The target is an ACT domain-containing protein from the Acinetobacter calcoaceticus/baumannii complex.

Target sequence: RSVEADREMQPTRGQSVQIVVEAYDRRGLLKDLTQVIFSDQINIRQVNTISEADGIANMKLLIEVKGLAQLSKLLARLEQQ

Starting binder: MKIKIPLGAMKRIFKQNPEAYKAFKEVAKEEGAEDLLEAIEKEDEGEPKENGGAMSVSELRKFLKLVLKYLEEQQ

Co-folded model of the target and the binder:
């Protein structure tokens, strides 16, 4: 089963936005981020994670938003993290 | 945790939302952020470059609030 299967079957008309998260790497980091994104009913189309030398994770998330208001709400919740 | 939005991603958003782009141009002028606008306009709409610039979440939130307010007033 490919990682792209859910994206292919998704009947959405959202706008794709890439966000980059840089954080100290830890167990559950990606889970916590995706829970916040899913709580605003935003789909995640792609995730790329790169571990950097100083224990820092760099995560590139391609999300799908229906409009700028939804994006603004998500950004507010992400700042609280 | 630091969260950033690549400038190329911002350019793509503006291409998909022409009214928001017009509002952003006016907001950037009022806020003295013409350098940011120029940086966004220079980005490729394709895949973000490794050395491409990015906006912080705080910056984007600030401008999104102003843009959304501007658009609401144009109704």
């Amino acid at each position: 089963r490919s990682v792209e299967a859910d994206r292919e079957m998704q009947p959405t008309r959202g706008q794709s936005v890439q966000i980059v998260v840089e954080a100290y790497d830890r167990r559950g980091l990606l889970k916590d981020l995706t829970q916040v994104i899913f709580s605003d009913q935003i789909n995640i189309r792609q995730v790329n994670t790169i571990s950097e030398a100083d224990g820092i994770a760099n995560m590139k998330l391609l999300i799908e938003v229906k409009g700028l208001a939804q994006l603004s709400k998500l950004l507010a919740r992400l700042e609280q993290q | 945790m630091k969260i950033k939005i690549p400038l190329g991603a911002m350019k793509r958003i503006f291409k998909q939302n022409p009214e928001a782009y017009k509002a952003f141009k006016e907001v950037a002028k009022e806020e003295g952020a013409e350098d940011l606008l120029e940086a966004i306009e220079k980005e490729d709409e394709g895949e973000p470059k490794e050395n491409g610039g990015a906006m912080s979440v705080s910056e984007l939130r600030k401008f999104l609030k102003l843009v959304l307010k501007y658009l609401e007033e144009q109704q």

All structures here are computer models, and the binding outcomes drawn from them are predictions, not measurements.

## Variant 1: Ile3His/Arg12Asn/Leu60Ile

The binder's strand residue Ile3 rests against target Val21 and Leu78, Arg12 grazes target Ser16, and helical Leu60 meets target Leu75. The modelled interface deteriorates sharply. His3 and Ile60 keep the same partners, while Asn12 has none. A polar ring among hydrophobic side chains may be costly, though the swaps are not tested separately.

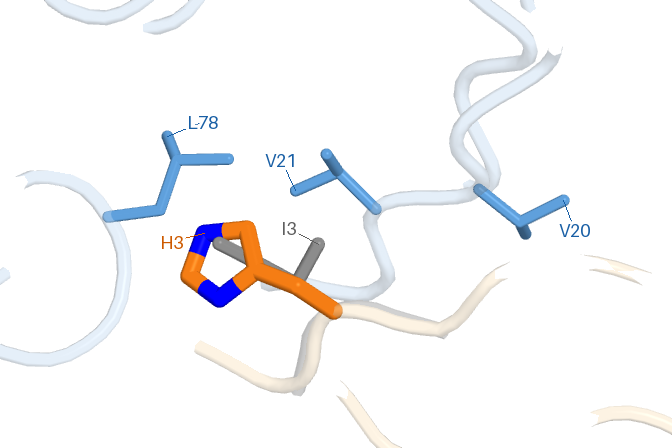
Ile3His beside target Val21 and Leu78, with the old side chain gray, the new one orange and target residues blue. Dashes in these pictures mark polar contacts in a single prediction; the text counts only contacts that most of the models share.

## Variant 2: Lys2Arg/Ile3Met

In the starting binder, Lys2 pairs backbone to backbone with target Glu22, next to the hydrophobic contacts of Ile3. This variant is predicted to bind more tightly and becomes the parent sequence. Arg2 preserves the pairing, and Met3 extends to target Glu79 while retaining Val21 and Leu78. Flexible methionine may fit well here, but arginine could also contribute.

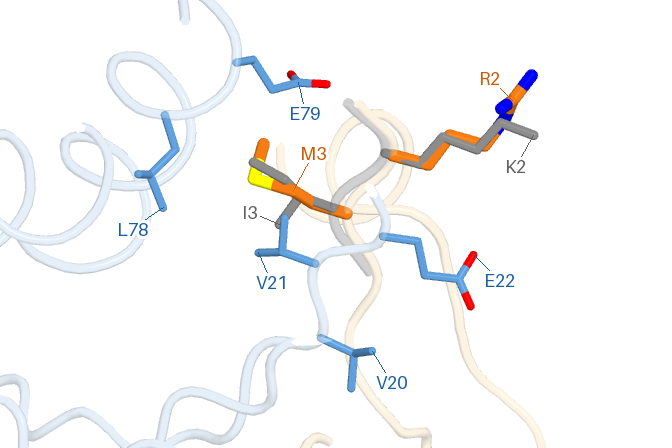
Lys2Arg/Ile3Met with target Val21, Glu22, Leu78 and Glu79.

## Variant 3: Glu50Met/Leu68Gly

The binder's loop residue Glu50 has no lasting partner, whereas its helical Leu68 touches the target's Leu68 and Ala69. The swaps are computed to be unfavorable. Neither new residue holds a target contact. Glycine probably costs both hydrophobic packing and helix stability.

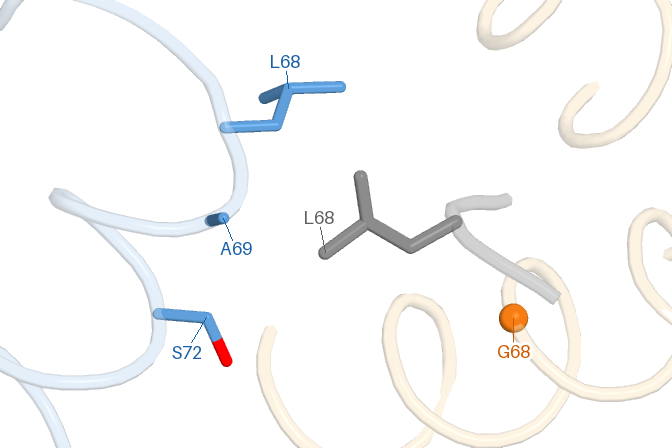
Binder Leu68Gly opposite target Leu68, Ala69 and Ser72.

## Variant 4: Ile5Arg/Ala9Val/Asn17His

Binder Ile5 lies against target Ile19, Ala9 skims target Gln18, and Asn17 hydrogen-bonds to target Gln15. The variant scores far below the parent sequence. It cannot be placed reliably on the target, so its contacts are unknown. Putting a charge at hydrophobic position 5 is one plausible cause.

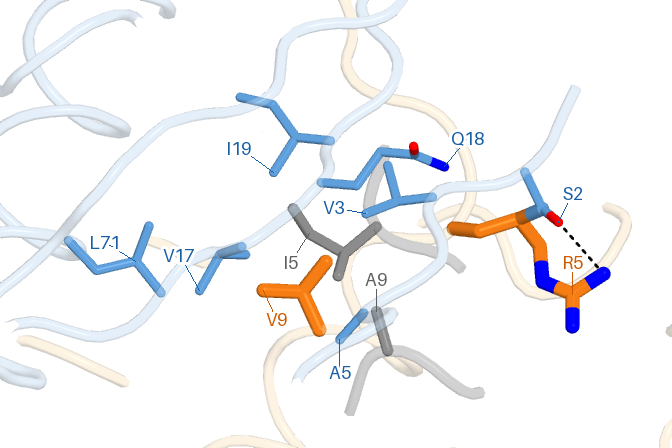
Ile5Arg/Ala9Val with target Val17, Gln18, Ile19 and Leu71.

## Variant 5: Met1Trp/Ala9Asn/Val57Arg

Binder Met1 contacts target Val21, Ala23, Leu33 and Gln81, Ala9 sits near target Gln18, and Val57 meets target Leu75 and Glu79. These swaps are predicted to destabilize the complex greatly. Yet on the target, Trp1 adds Leu29 and Asp32, Asn9 bonds to the Gln18 backbone, and Arg57 adds Leu78. Binder Ile5 and Pro6 lose contacts, suggesting that the extra bulk disturbs the strand.

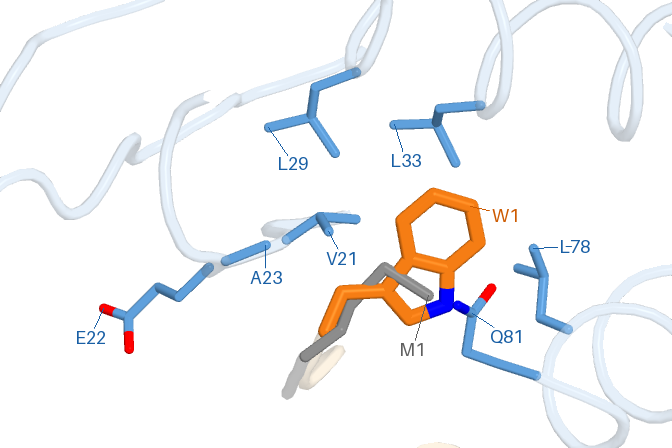
Met1Trp with target Val21, Ala23, Leu29 and Leu33.

## Variant 6: Ile13Leu/Arg61Ser

Binder Ile13 touches target Val17, while Arg61 lies across target Leu75 and Ala76 and forms a salt bridge with Glu79. Predicted binding is essentially unchanged, and the parent sequence stays. Leu13 moves to target Gln15 and Leu68, and Ser61 retains only Leu75. The salt bridge appears dispensable, unless the new packing offsets its loss.

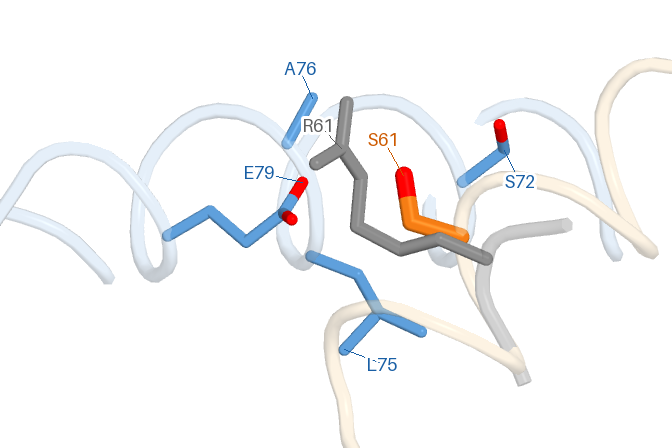
Arg61Ser facing target Leu75, Ala76 and Glu79.

## Variant 7: Lys4Gln/Ala9Ser/Leu64Ala

Binder Lys4 pairs with the target's Val20 backbone and forms a salt bridge with its Glu22. Ala9 brushes target Gln18, and Leu64 covers target Leu68, Leu71 and Ser72. The modelled interface improves, making this the parent sequence.

Gln4 keeps the backbone pairing, Ser9 touches target Val17 and bonds to the Gln18 backbone, and Ala64 retains only target Leu68. The binder shifts, bringing Met3 and Ile5 onto target Leu75. A smaller residue 64 may permit this reseating. The new hydrogen bond is no guarantee of a gain, since Asn9 makes one too.

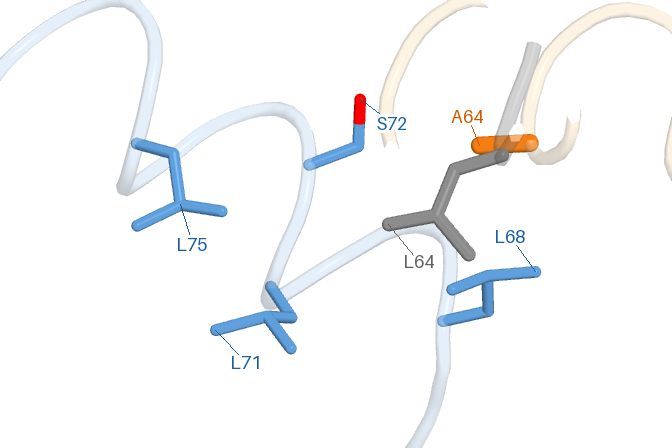
Leu64Ala against target Leu68, Leu71 and Ser72.

## Variant 8: Leu60Trp/Leu68Met

Binder Leu60 now spans target Leu68, Leu71, Ser72 and Leu75, and the binder's Leu68 touches target Ala69. Much weaker binding is predicted. Both replacements keep those partners, but binder Met10 and Ala64 lose target Leu68. Tryptophan may prop the helices apart.

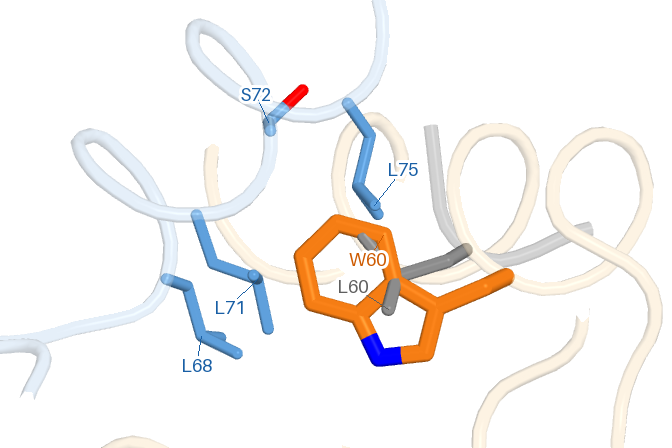
Leu60Trp with target Leu68, Leu71, Ser72 and Leu75.

## Variant 9: Met3Ile/Pro6Ser/Tyr70Arg

Binder Met3 reaches target Val21, Leu75, Leu78 and Glu79, Pro6 rests on target Gln18 and Val20, and Tyr70 has no regular partner. The variant scores level with the parent sequence, which is retained. Ile3 gives up Leu75, and Arg70 stays clear of the target. Ser6, with the backbone NH that proline lacks, pairs with target Gln18. Either hydrophobic residue seems acceptable at position 3.

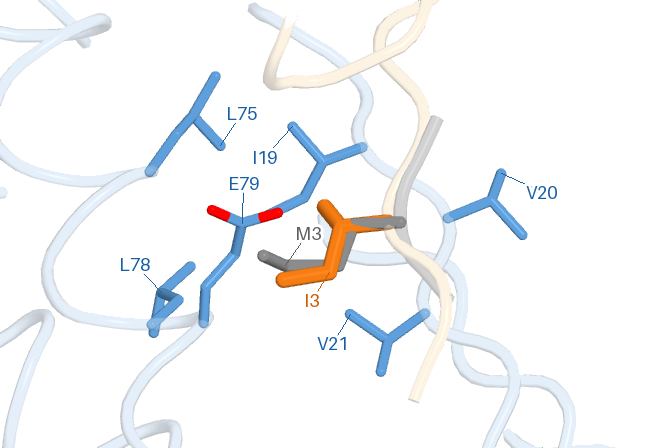
Met3Ile with target Val21, Leu75, Leu78 and Glu79.

## Variant 10: Arg2Gln/Met3Arg/Asn17Gln

Binder Arg2 holds target Glu22 by backbone pairing and a salt bridge, Met3 occupies the patch around target Val21, and Asn17 bonds to the target's Lys66 backbone. The combination is computed to be highly unfavorable. No dependable binding arrangement emerges. As with His3, a polar residue in that hydrophobic patch is a likely liability.

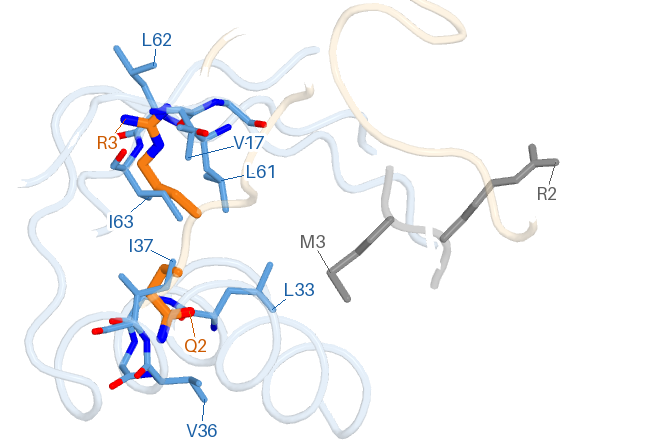
Arg2Gln/Met3Arg overlaid on the parent pose, with target residues including Val17, Gln18, Leu33 and Leu62.

## Variant 11: Gln16Leu/Asn17Arg/Leu60Asn

Binder Gln16 and Asn17 hydrogen-bond to the target backbone, the former at Arg13 and Gln15 and the latter at Lys66, while Leu60 lies along the target helix. The modelled interface holds steady, and the swaps are not kept. Leu16 trades its bonds for packing on target Pro11, Gly14, Gln15 and Lys66, and Arg17 preserves its bond. Asn60 touches only target Leu75, hinting that leucine's broad coverage is unnecessary.

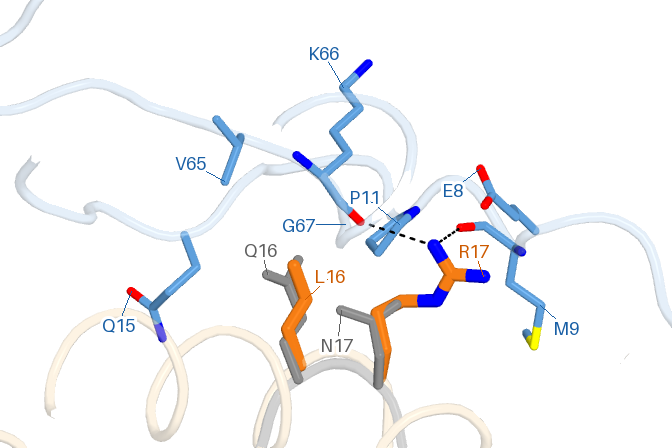
Gln16Leu/Asn17Arg near target Pro11, Gln15 and Lys66.

## Variant 12: Glu19Lys/Leu60Ala/Lys65Asp

Binder Glu19 and Lys65 make no persistent target contact, while Leu60 stretches from target Leu68 to Leu75. The swaps are predicted to stabilize the complex, and this becomes the parent sequence. Lys19 remains free, Ala60 only grazes target Leu75, and Asp65 hydrogen-bonds to target Ser72. Binder Met10 now reaches target Leu71, perhaps using room left by leucine. Either this repacking or the new bond could account for the gain.

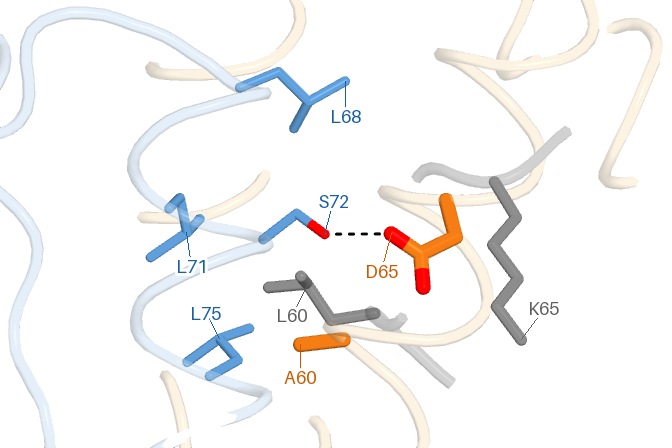
Leu60Ala/Lys65Asp opposite target Leu71, Ser72 and Leu75.

## Variant 13: Gln16Asn/Ser58Arg/Ala60Val

Binder Gln16 bonds to the backbone of target Arg13 and Lys66, while Ser58 and Ala60 lightly touch target Glu79 and Leu75, respectively. Computed binding hardly moves, so the parent sequence stands. Asn16 keeps only its packing on target Gln15, and Arg58 finds no partner. Val60 contacts target Leu71 and Leu75 as binder Met10 loses Leu71, possibly an even exchange.

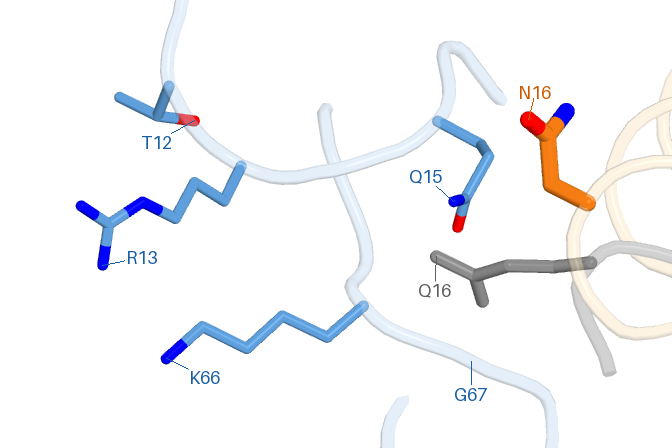
Gln16Asn among target Arg13, Gln15 and Lys66.

## Variant 14: Gln4Asn/Ala64Gly

Binder Gln4 pairs with the target's Val20 backbone, and Ala64 sits against target Leu68. The modelled interface deteriorates markedly. Asn4 maintains the pairing, but Gly64 scarcely reaches the target, and binder Met10 loses target Leu71. Glycine may loosen the helix and asparagine suits strands less well, so either could be responsible.

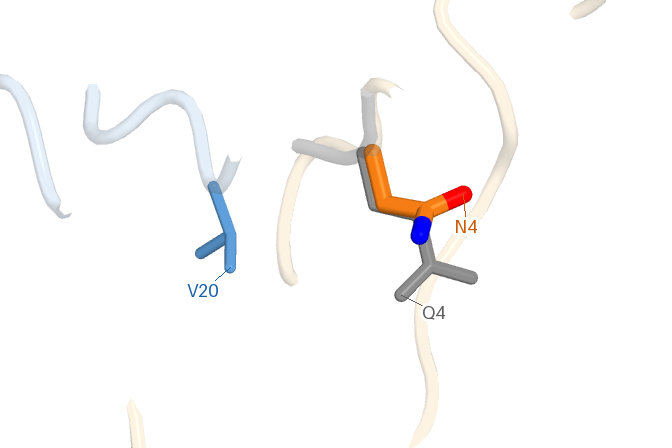
Gln4Asn beside target Val20.

## Variant 15: Pro48Ala/Glu50Asp/Arg61Gln

Binder Pro48 touches target Gln18, while Glu50 and Arg61 form salt bridges with target Lys60 and Glu79, respectively. The swaps are computed to be neutral and are not adopted. Both bridges and the proline contact disappear. Gln61 still lies on target Leu75 and Ala76, and replaces binder Asp65 in bonding to target Ser72. These charge pairs probably contribute little.

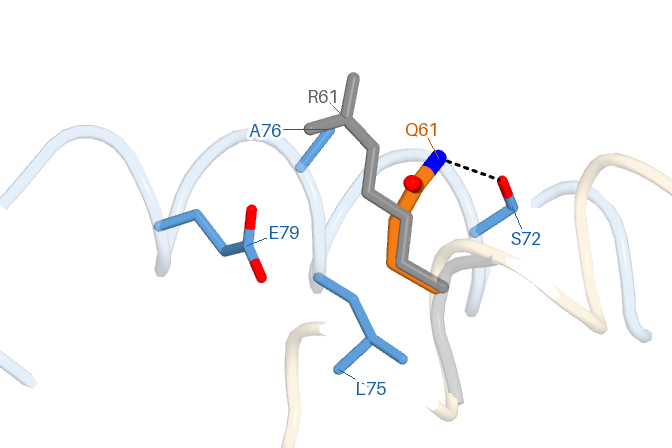
Arg61Gln with target Ser72, Leu75, Ala76 and Glu79.

## Variant 16: Gln4Arg/Pro6Ser/Gln16Ala

Binder Gln4 and Pro6 line the target strand at Val20 and Gln18, and Gln16 bonds to the target's Arg13 and Lys66 backbones. The variant scores about the same as the parent sequence, which remains in place. Arg4 and Ser6 pair with the strand's backbone, while Ala16 merely touches target Gln15. Once again, the hydrogen bonds of Gln16 seem expendable.

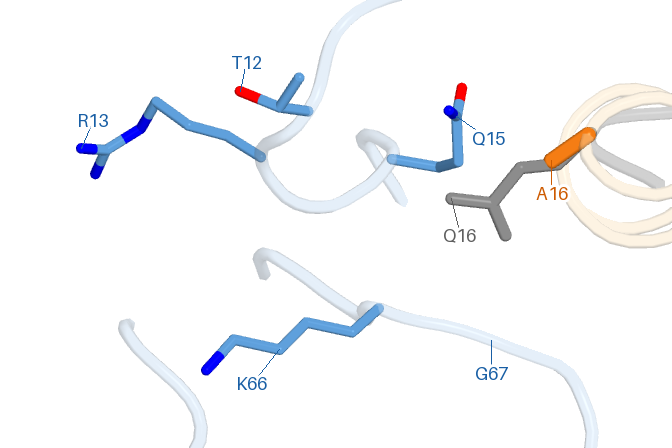
Gln16Ala near target Arg13, Gln15 and Lys66.

## Variant 17: Met1Trp/Arg61Ser

Binder Met1 rests on target Val21 and Ala23, and Arg61 meets target Leu75, Ala76 and Glu79. The variant is predicted to bind far more weakly. Trp1 abandons the target strand for Leu29, Asp32 and Leu33, while Ser61 touches target Leu75 and hydrogen-bonds to Glu79. Tryptophan is the likelier cause, since Ser61 is tolerated in variant 6 and both Trp1 variants fare poorly.

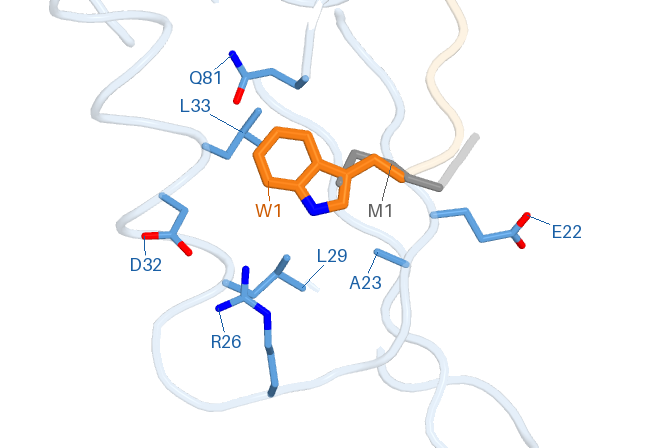
Met1Trp with target Ala23, Leu29, Asp32 and Leu33.

## What the target asks of a binder

Variant 12 is the best design overall and scores far above the start. It carries Lys2Arg/Ile3Met/Lys4Gln/Ala9Ser/Glu19Lys/Leu60Ala/Leu64Ala/Lys65Asp.

Final binder: MRMQIPLGSMKRIFKQNPKAYKAFKEVAKEEGAEDLLEAIEKEDEGEPKENGGAMSVSEARKFADLVLKYLEEQQ

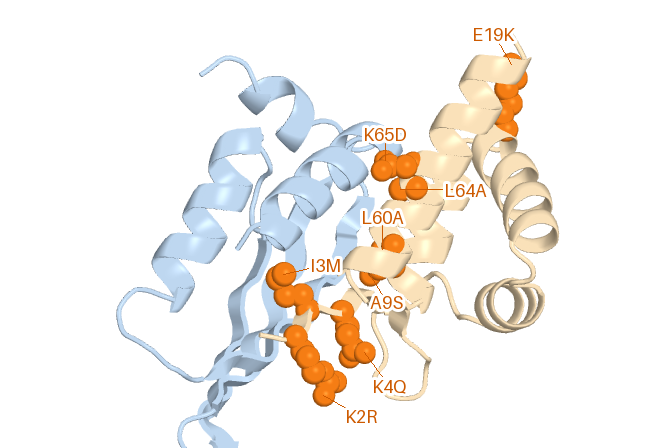
The final complex, with the target pale blue, the binder pale orange and side chains that differ from the start as orange spheres.

The predictions favor a binder strand paired through positions 2 and 4 with the backbone of target Glu22 and Val20. Its hydrophobic side chains, Met1, methionine or isoleucine at 3, and Ile5, cover target Val21, Ala23, Leu75 and Leu78. Nearby, Ser9 bonds to the target's Gln18 backbone.

Against the target helix, the models favor alanine at binder positions 60 and 64, though valine is tolerated at 60. Hydrophobic Met10, Ile13, Phe14 and Leu68 of the binder surround target Leu68 and Leu71, and Asp65 supplies a hydrogen bond to target Ser72. Binder positions 6, 16 and 61 appear permissive.

Although every swap was tested alongside others, the predictions argue against tryptophan at binder position 1 or 60, polar or charged residues at 3, arginine at 5, and glycine at 64 or 68.